A leucine near the N terminus of the target, ribose 5-phosphate isomerase B, lay amid side chains from a strand and a helix of a 69-residue minibinder. The rest of the site was mostly helical and faced the binder's strands.

Target sequence: MRLTELIRNTWSQIVRRIAIGCDHRGFALKQPIMPFLQTLGHSYQDFGSYDTVPVDYPDIARKVGEAVASGSCDCGILICSTGIGMCIAANKIKGVRAALCHNAFEAQRARSHNDANVLCLSGENTDAGSALEIVEPFLATDFEGGRHVQRVDKIRALETKID

Starting binder: MSLKERLRKEDIIKDPELGLTIWRIPVKGKIIFIIKVPKGNKVYRIPKEDLEDVLDELLEEVEKMVAAN

Co-folded model of the target and the binder:
Amino acid sequence: MRLTELIRNTWSQIVRRIAIGCDHRGFALKQPIMPFLQTLGHSYQDFGSYDTVPVDYPDIARKVGEAVASGSCDCGILICSTGIGMCIAANKIKGVRAALCHNAFEAQRARSHNDANVLCLSGENTDAGSALEIVEPFLATDFEGGRHVQRVDKIRALETKID
Amino acid sequence: MSLKERLRKEDIIKDPELGLTIWRIPVKGKIIFIIKVPKGNKVYRIPKEDLEDVLDELLEEVEKMVAAN
């Protein structure tokens, strides 16, 4: 068996511009994800952190979330200890729908049903293999539209209510 | 330890002088190798049972990627 028989080109039909960020506890997991995105045909902008020195995850979530909300990037990936803090912080940014995903099924459904535009991962509870299996379907799955549009519109409406 | 032996065992191989990083990532009966050098990346998805059959070729590909810098 030859190595060339095992190579598969996995480029996406849709090239995405991906905002990626982590805190110090997500730093190790972020590293293999970045070159993996490029092998899928995507580009990325790394918003930090750039080492394992402690940083405040909401600052990173803001940078990634703002890039997604403004349209500078098409979607985002955020990684912290459990992914929970990143998800909470990112969802405070108008226009962001962040989803914490633990498996490929959740990643696919977050996209197809909820039009999620930011993926959150646990740097402590997700090994690199699992992360790749979550990231790939998140980026490859389109929003289904249809009956889901009305529900996503209601989520957007929550962003404008002030009571 | 030779690069070949490291490819069998180490989850991460870094050589800062060459700008080389290799991730060895076991996933569901396969090993994913992500190879990064300054001028590009490659990904190989290798069934675990086939690794020994292709290991010399994988090493040769890494050496080619490093030499192309």

All structures and binding outcomes described here were predicted computationally, and none was measured. Each step made a substitution in the best binder so far, called the parent.

## Step 1: K28H

K28H left predicted binding about level. The binder's loop lysine had only grazed target E133, whereas histidine formed a hydrogen bond with it. An exposed hydrogen bond competes with water, which may explain the lack of benefit. The parent was kept.

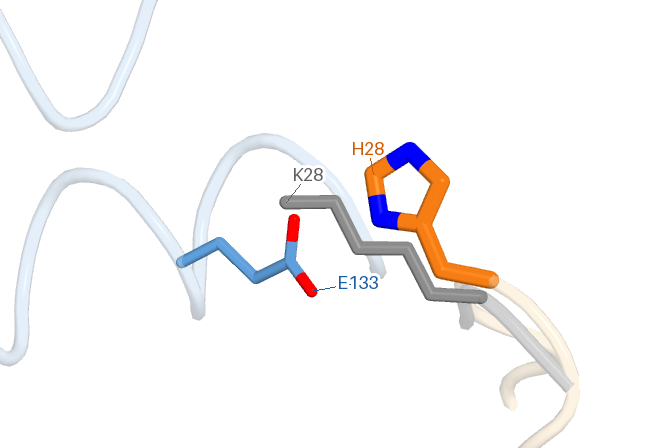
K28H beside target E133, with the old side chain in gray, the new one in orange and the target in blue. The close-ups each come from a single predicted structure, whose polar contacts are dashed; the text follows the consensus of the predictions, so the two can differ.

## Step 2: N41F

When N41F was introduced, predicted binding declined. The asparagine, on strand 4, had rested against target P35 and hydrogen-bonded to target Q38. With phenylalanine, the binder could not be placed reliably, perhaps because the ring was too bulky. The substitution was dropped.

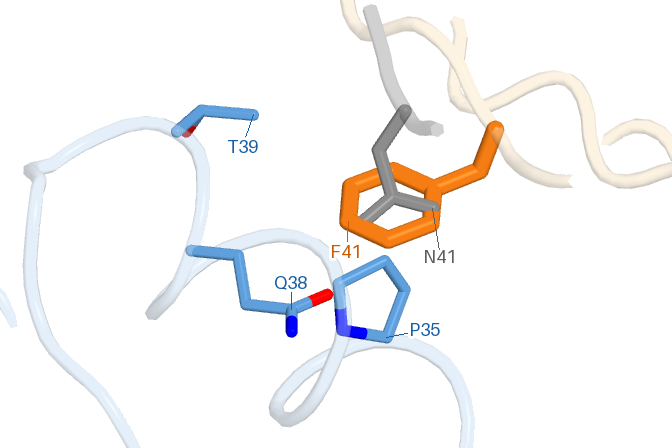
N41F with target P35, Q38 and T39.

## Step 3: E57T

The modelled interface after E57T was plausibly as stable as before. The glutamate in helix 2 had touched target R2 and L3 and hydrogen-bonded to the L3 backbone. Threonine kept only the L3 packing, while binder P47 lost target L6 and binder V54 lost target L3. These losses had no evident cost, and the parent stayed.

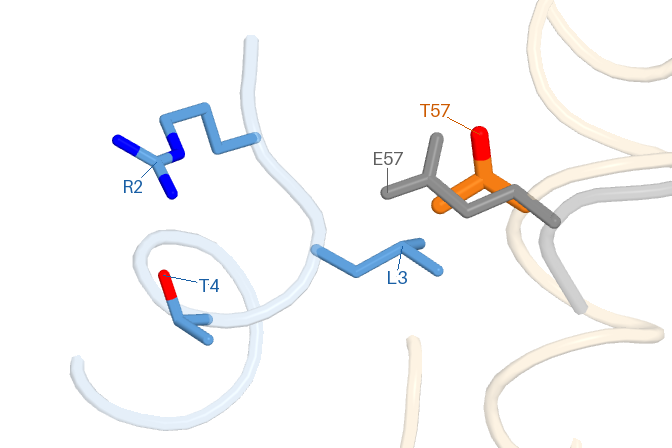
E57T with target R2, L3 and T4.

## Step 4: N41A

N41A sent predicted binding sharply upward, and this design became the parent. Alanine still met target P35 but gave up the hydrogen bond to target Q38. Together with the phenylalanine result, this suggested that a small side chain mattered more here than that bond.

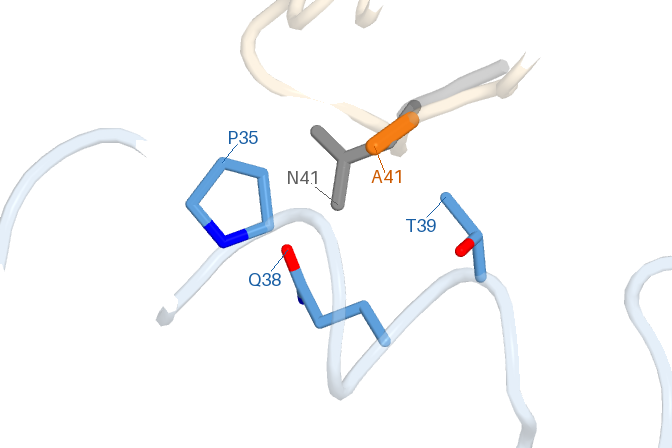
N41A with target P35, Q38 and T39.

## Step 5: I22V

When I22V entered the parent, predicted binding declined steeply, so isoleucine stayed. Neither side chain at this strand 2 position had a lasting contact with the target, leaving the result unexplained by the interface. The missing methyl group may have supported the binder's own fold.

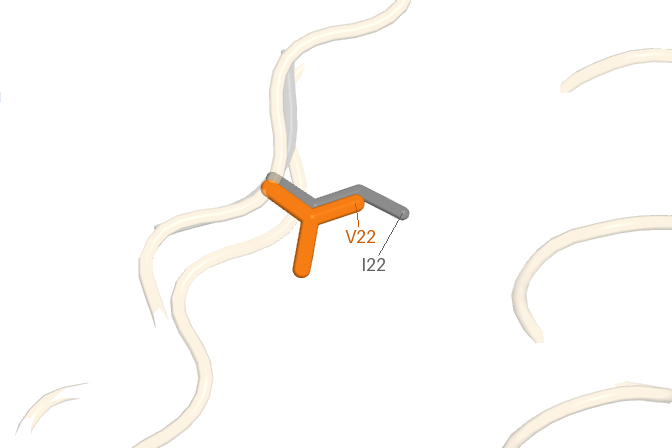
I22V, with no target residue near enough to draw.

## Step 6: L58P

The interface after L58P was predicted to be far less stable, and the substitution was discarded. The leucine had packed against target L3, while the variant had no dependable binding position. Proline lacks the backbone hydrogen that a helix needs, so it may have distorted helix 2 as well as removing a nonpolar contact.

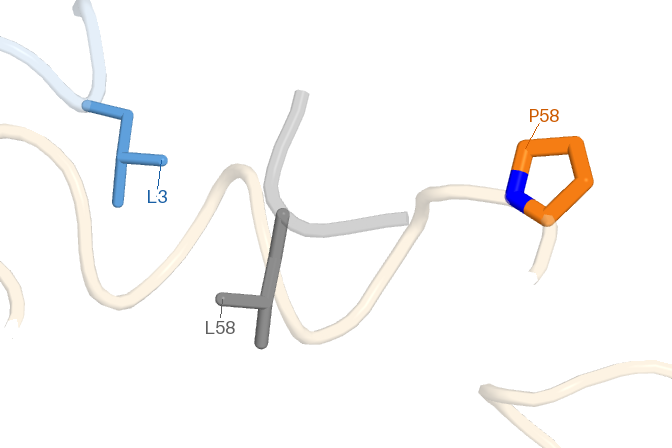
L58P laid onto the parent's pose, with target L3.

## Step 7: E57V

E57V drove predicted binding far downward and was not kept. Valine retained packing against target L3 but lost target R2 and the backbone hydrogen bond. Threonine had lost the same contacts harmlessly, so those losses alone were no explanation. The position may prefer a polar side chain, although the two substitutions were made in different parents.

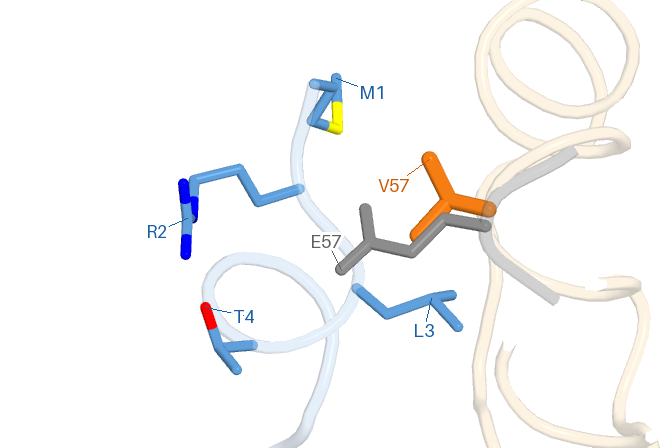
E57V with target M1, R2, L3 and T4.

## Step 8: V54W

When V54W was introduced, predicted binding held steady. Valine in helix 2 had touched target M1 and L3, and tryptophan also reached target R2 and L6. There was apparently room for a large ring but no reward for the wider contact, and valine remained.

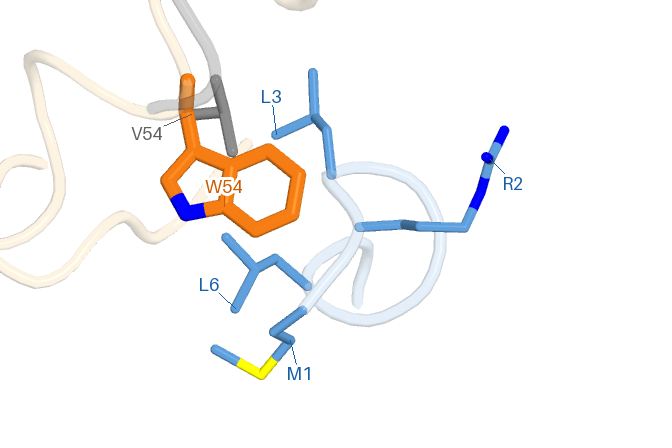
V54W with target M1, R2, L3 and L6.

## Step 9: Y44I

The modelled interface after Y44I was plausibly much less stable. Tyrosine on strand 4 had lain against target L3, and no trustworthy complex emerged with isoleucine. A broad aromatic face may cover that leucine in a way a branched chain cannot. Tyrosine was retained.

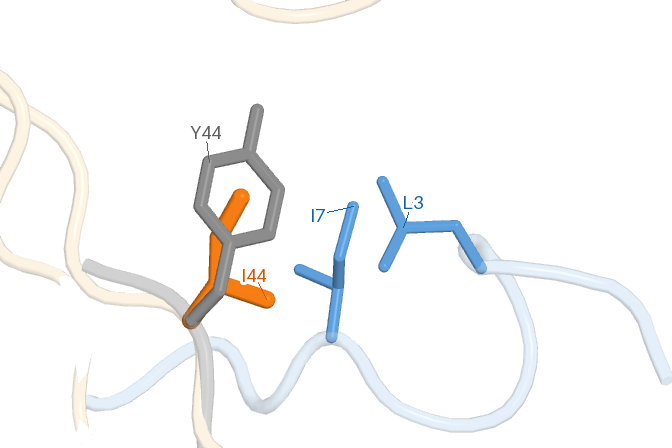
Y44I with target L3 and I7.

## Step 10: I25L

I25L moved predicted binding upward and was carried forward. Isoleucine on strand 2 had met only target A128, whereas leucine also reached target G129 and L132. Elsewhere, binder K30 gained a salt bridge to target E133, and binder I34 gained contact with target L132. Leucine branches farther from the backbone, which probably let the same volume fit the target helix better.

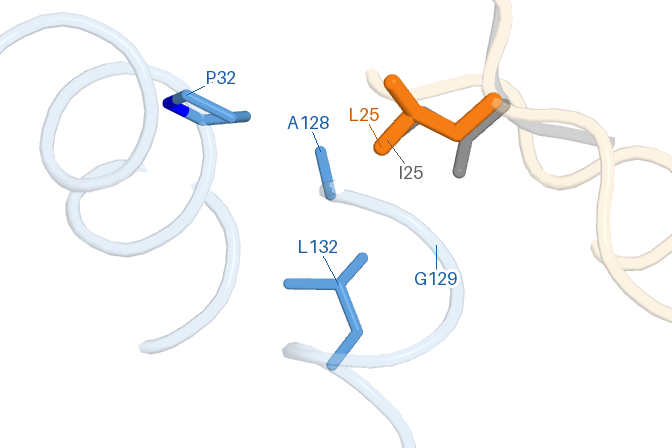
I25L with target P32, A128, G129 and L132.

## Step 11: V27I

When V27I was made, predicted binding declined, and valine was kept. On strand 2 it had sat against target G129 and E133, but isoleucine traded E133 for target S130. A glycine lets a partner come close to a helix, and the extra methyl group may have spoiled that close fit.

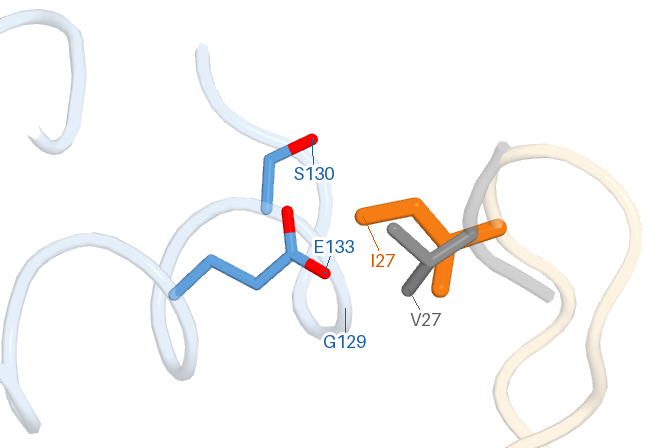
V27I with target G129, S130 and E133.

## Step 12: D50L

After D50L, the interface was expected to be far less stable, so the parent stood. The aspartate in helix 2 had no persistent target contact in this parent, while leucine touched target M1. That added contact did not explain the decline. Aspartate may have helped the binder hold its local shape.

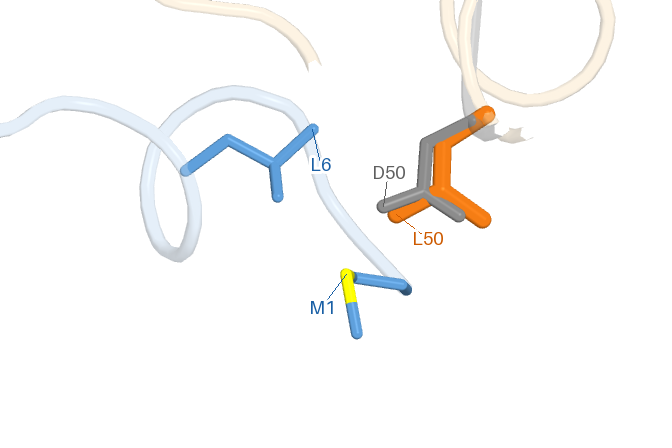
D50L with target M1 and L6.

## Step 13: V43A

V43A shifted predicted binding upward and joined the parent. Like valine, alanine on strand 4 lay against target F36 and T39. Binder R45 gained a salt bridge to target E133, while binder L25 lost touch with target G129. The smaller side chain may have let the strand settle where the charges could pair.

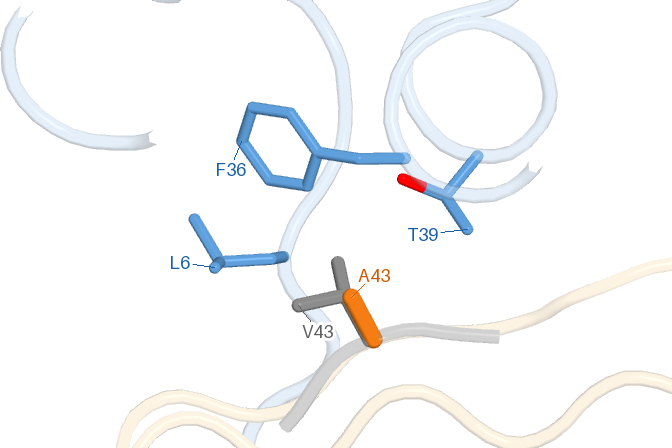
V43A with target L6, F36 and T39.

## Step 14: A43I

The computed interface after A43I was plausibly less stable, and alanine stayed. Isoleucine still touched target F36 and T39, but the indirect changes reversed: binder L25 regained target G129, and binder R45 lost its bridge to target E133. This supported the inference that bulk here affected how the whole sheet sat.

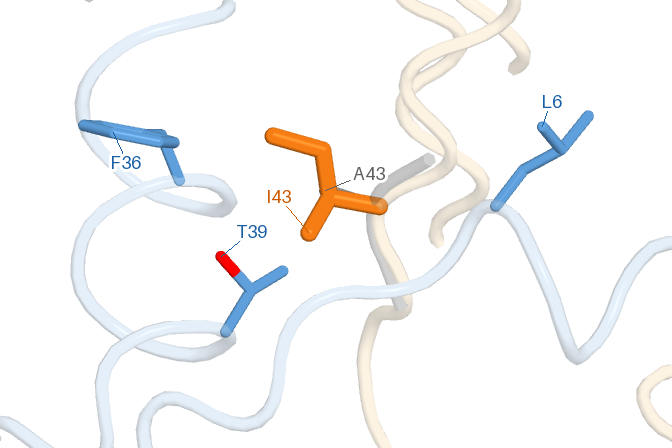
A43I with target L6, F36 and T39.

## Step 15: D53N

D53N moved predicted binding in neither direction. The aspartate in helix 2 had only brushed target M1, and asparagine made no consistent target contact. The charge seemed to matter little at this edge of the site, and the parent was unchanged.

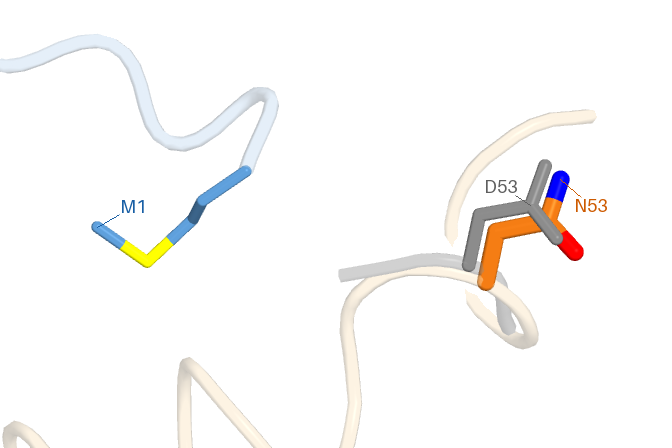
D53N with target M1.

## Step 16: L58N

When L58N was introduced, predicted binding fell sharply, so leucine remained. Asparagine failed to keep the contact with target L3. Binder I46 also lost its packing against that residue, binder E57 its hydrogen bond to the L3 backbone, and binder R45 its bridge to target E133. Alongside the proline result, this implied that nonpolar packing here steadied much of the interface.

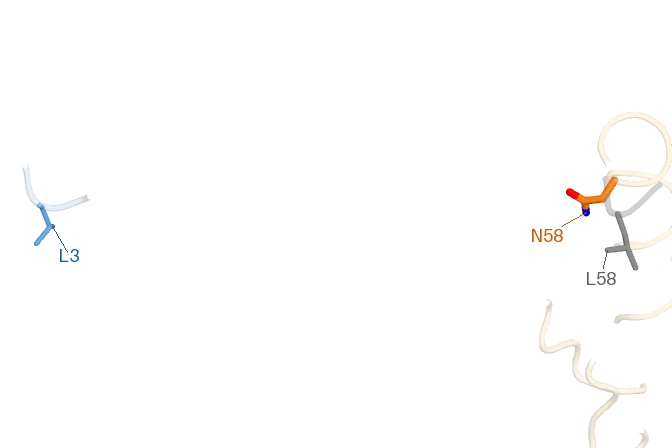
L58N with target L3.

## Step 17: L25H

The modelled interface after L25H was plausibly far less stable, and the substitution was set aside. Leucine had rested on target A128 and L132, whereas the variant's placement was uncertain. A polar ring probably suited this nonpolar patch less well than either leucine or isoleucine.

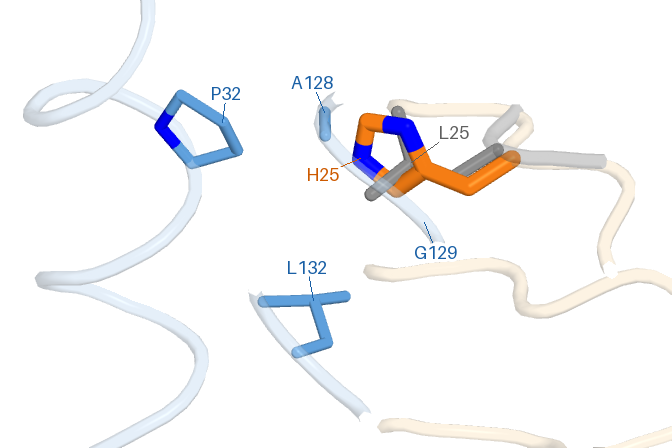
L25H with target P32, A128, G129 and L132.

## What the predictions favored

The best design carried N41A, I25L and V43A. Its predicted binding was far better than that of the starting binder, and its interface was modelled with confidence.

Final binder: MSLKERLRKEDIIKDPELGLTIWRLPVKGKIIFIIKVPKGAKAYRIPKEDLEDVLDELLEEVEKMVAAN

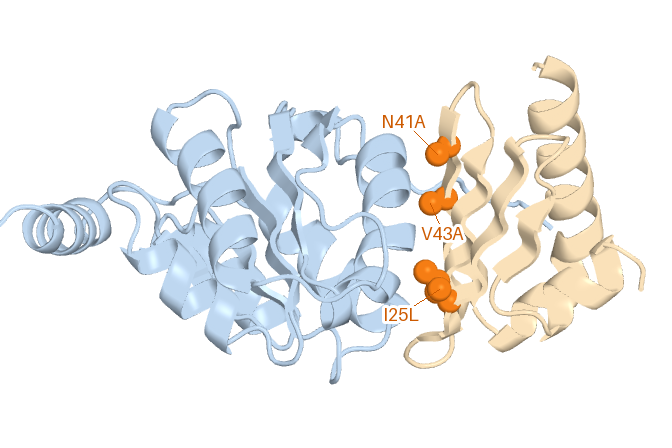
The final complex, with the target in pale blue, the binder in pale orange and the side chains that differ from the start as orange spheres.

The predictions favored a nonpolar enclosure for target L3, formed by binder Y44, I46, V54 and L58, with the aromatic ring at 44 and the leucine at 58 appearing especially important. Binder E57 added a hydrogen bond to the target backbone, and a polar residue seemed the safer choice there.

Along the target helices, fit appeared to count for more than size. The preferred binder residues were leucine at 25, valine at 27 and alanine at 41 and 43. Binder W23, I32 and I34, which were never varied, together covered target Q31, P32, P35, F36 and L132. In the final model, binder K36 rather than A41 met target P35 and hydrogen-bonded to target Q38. Positive side chains matched the acidic patch, with binder K30 pairing with target E133 and binder R45 with target E133 and E136, although neither was tested directly.

The predictions disfavored extra bulk at binder positions 27, 41 and 43, polar residues at 25 and 58, proline at 58, isoleucine at 44 and valine at 57. They also favored keeping binder I22 and D50, whose replacements were very costly even though neither held a steady contact with the target in the final design.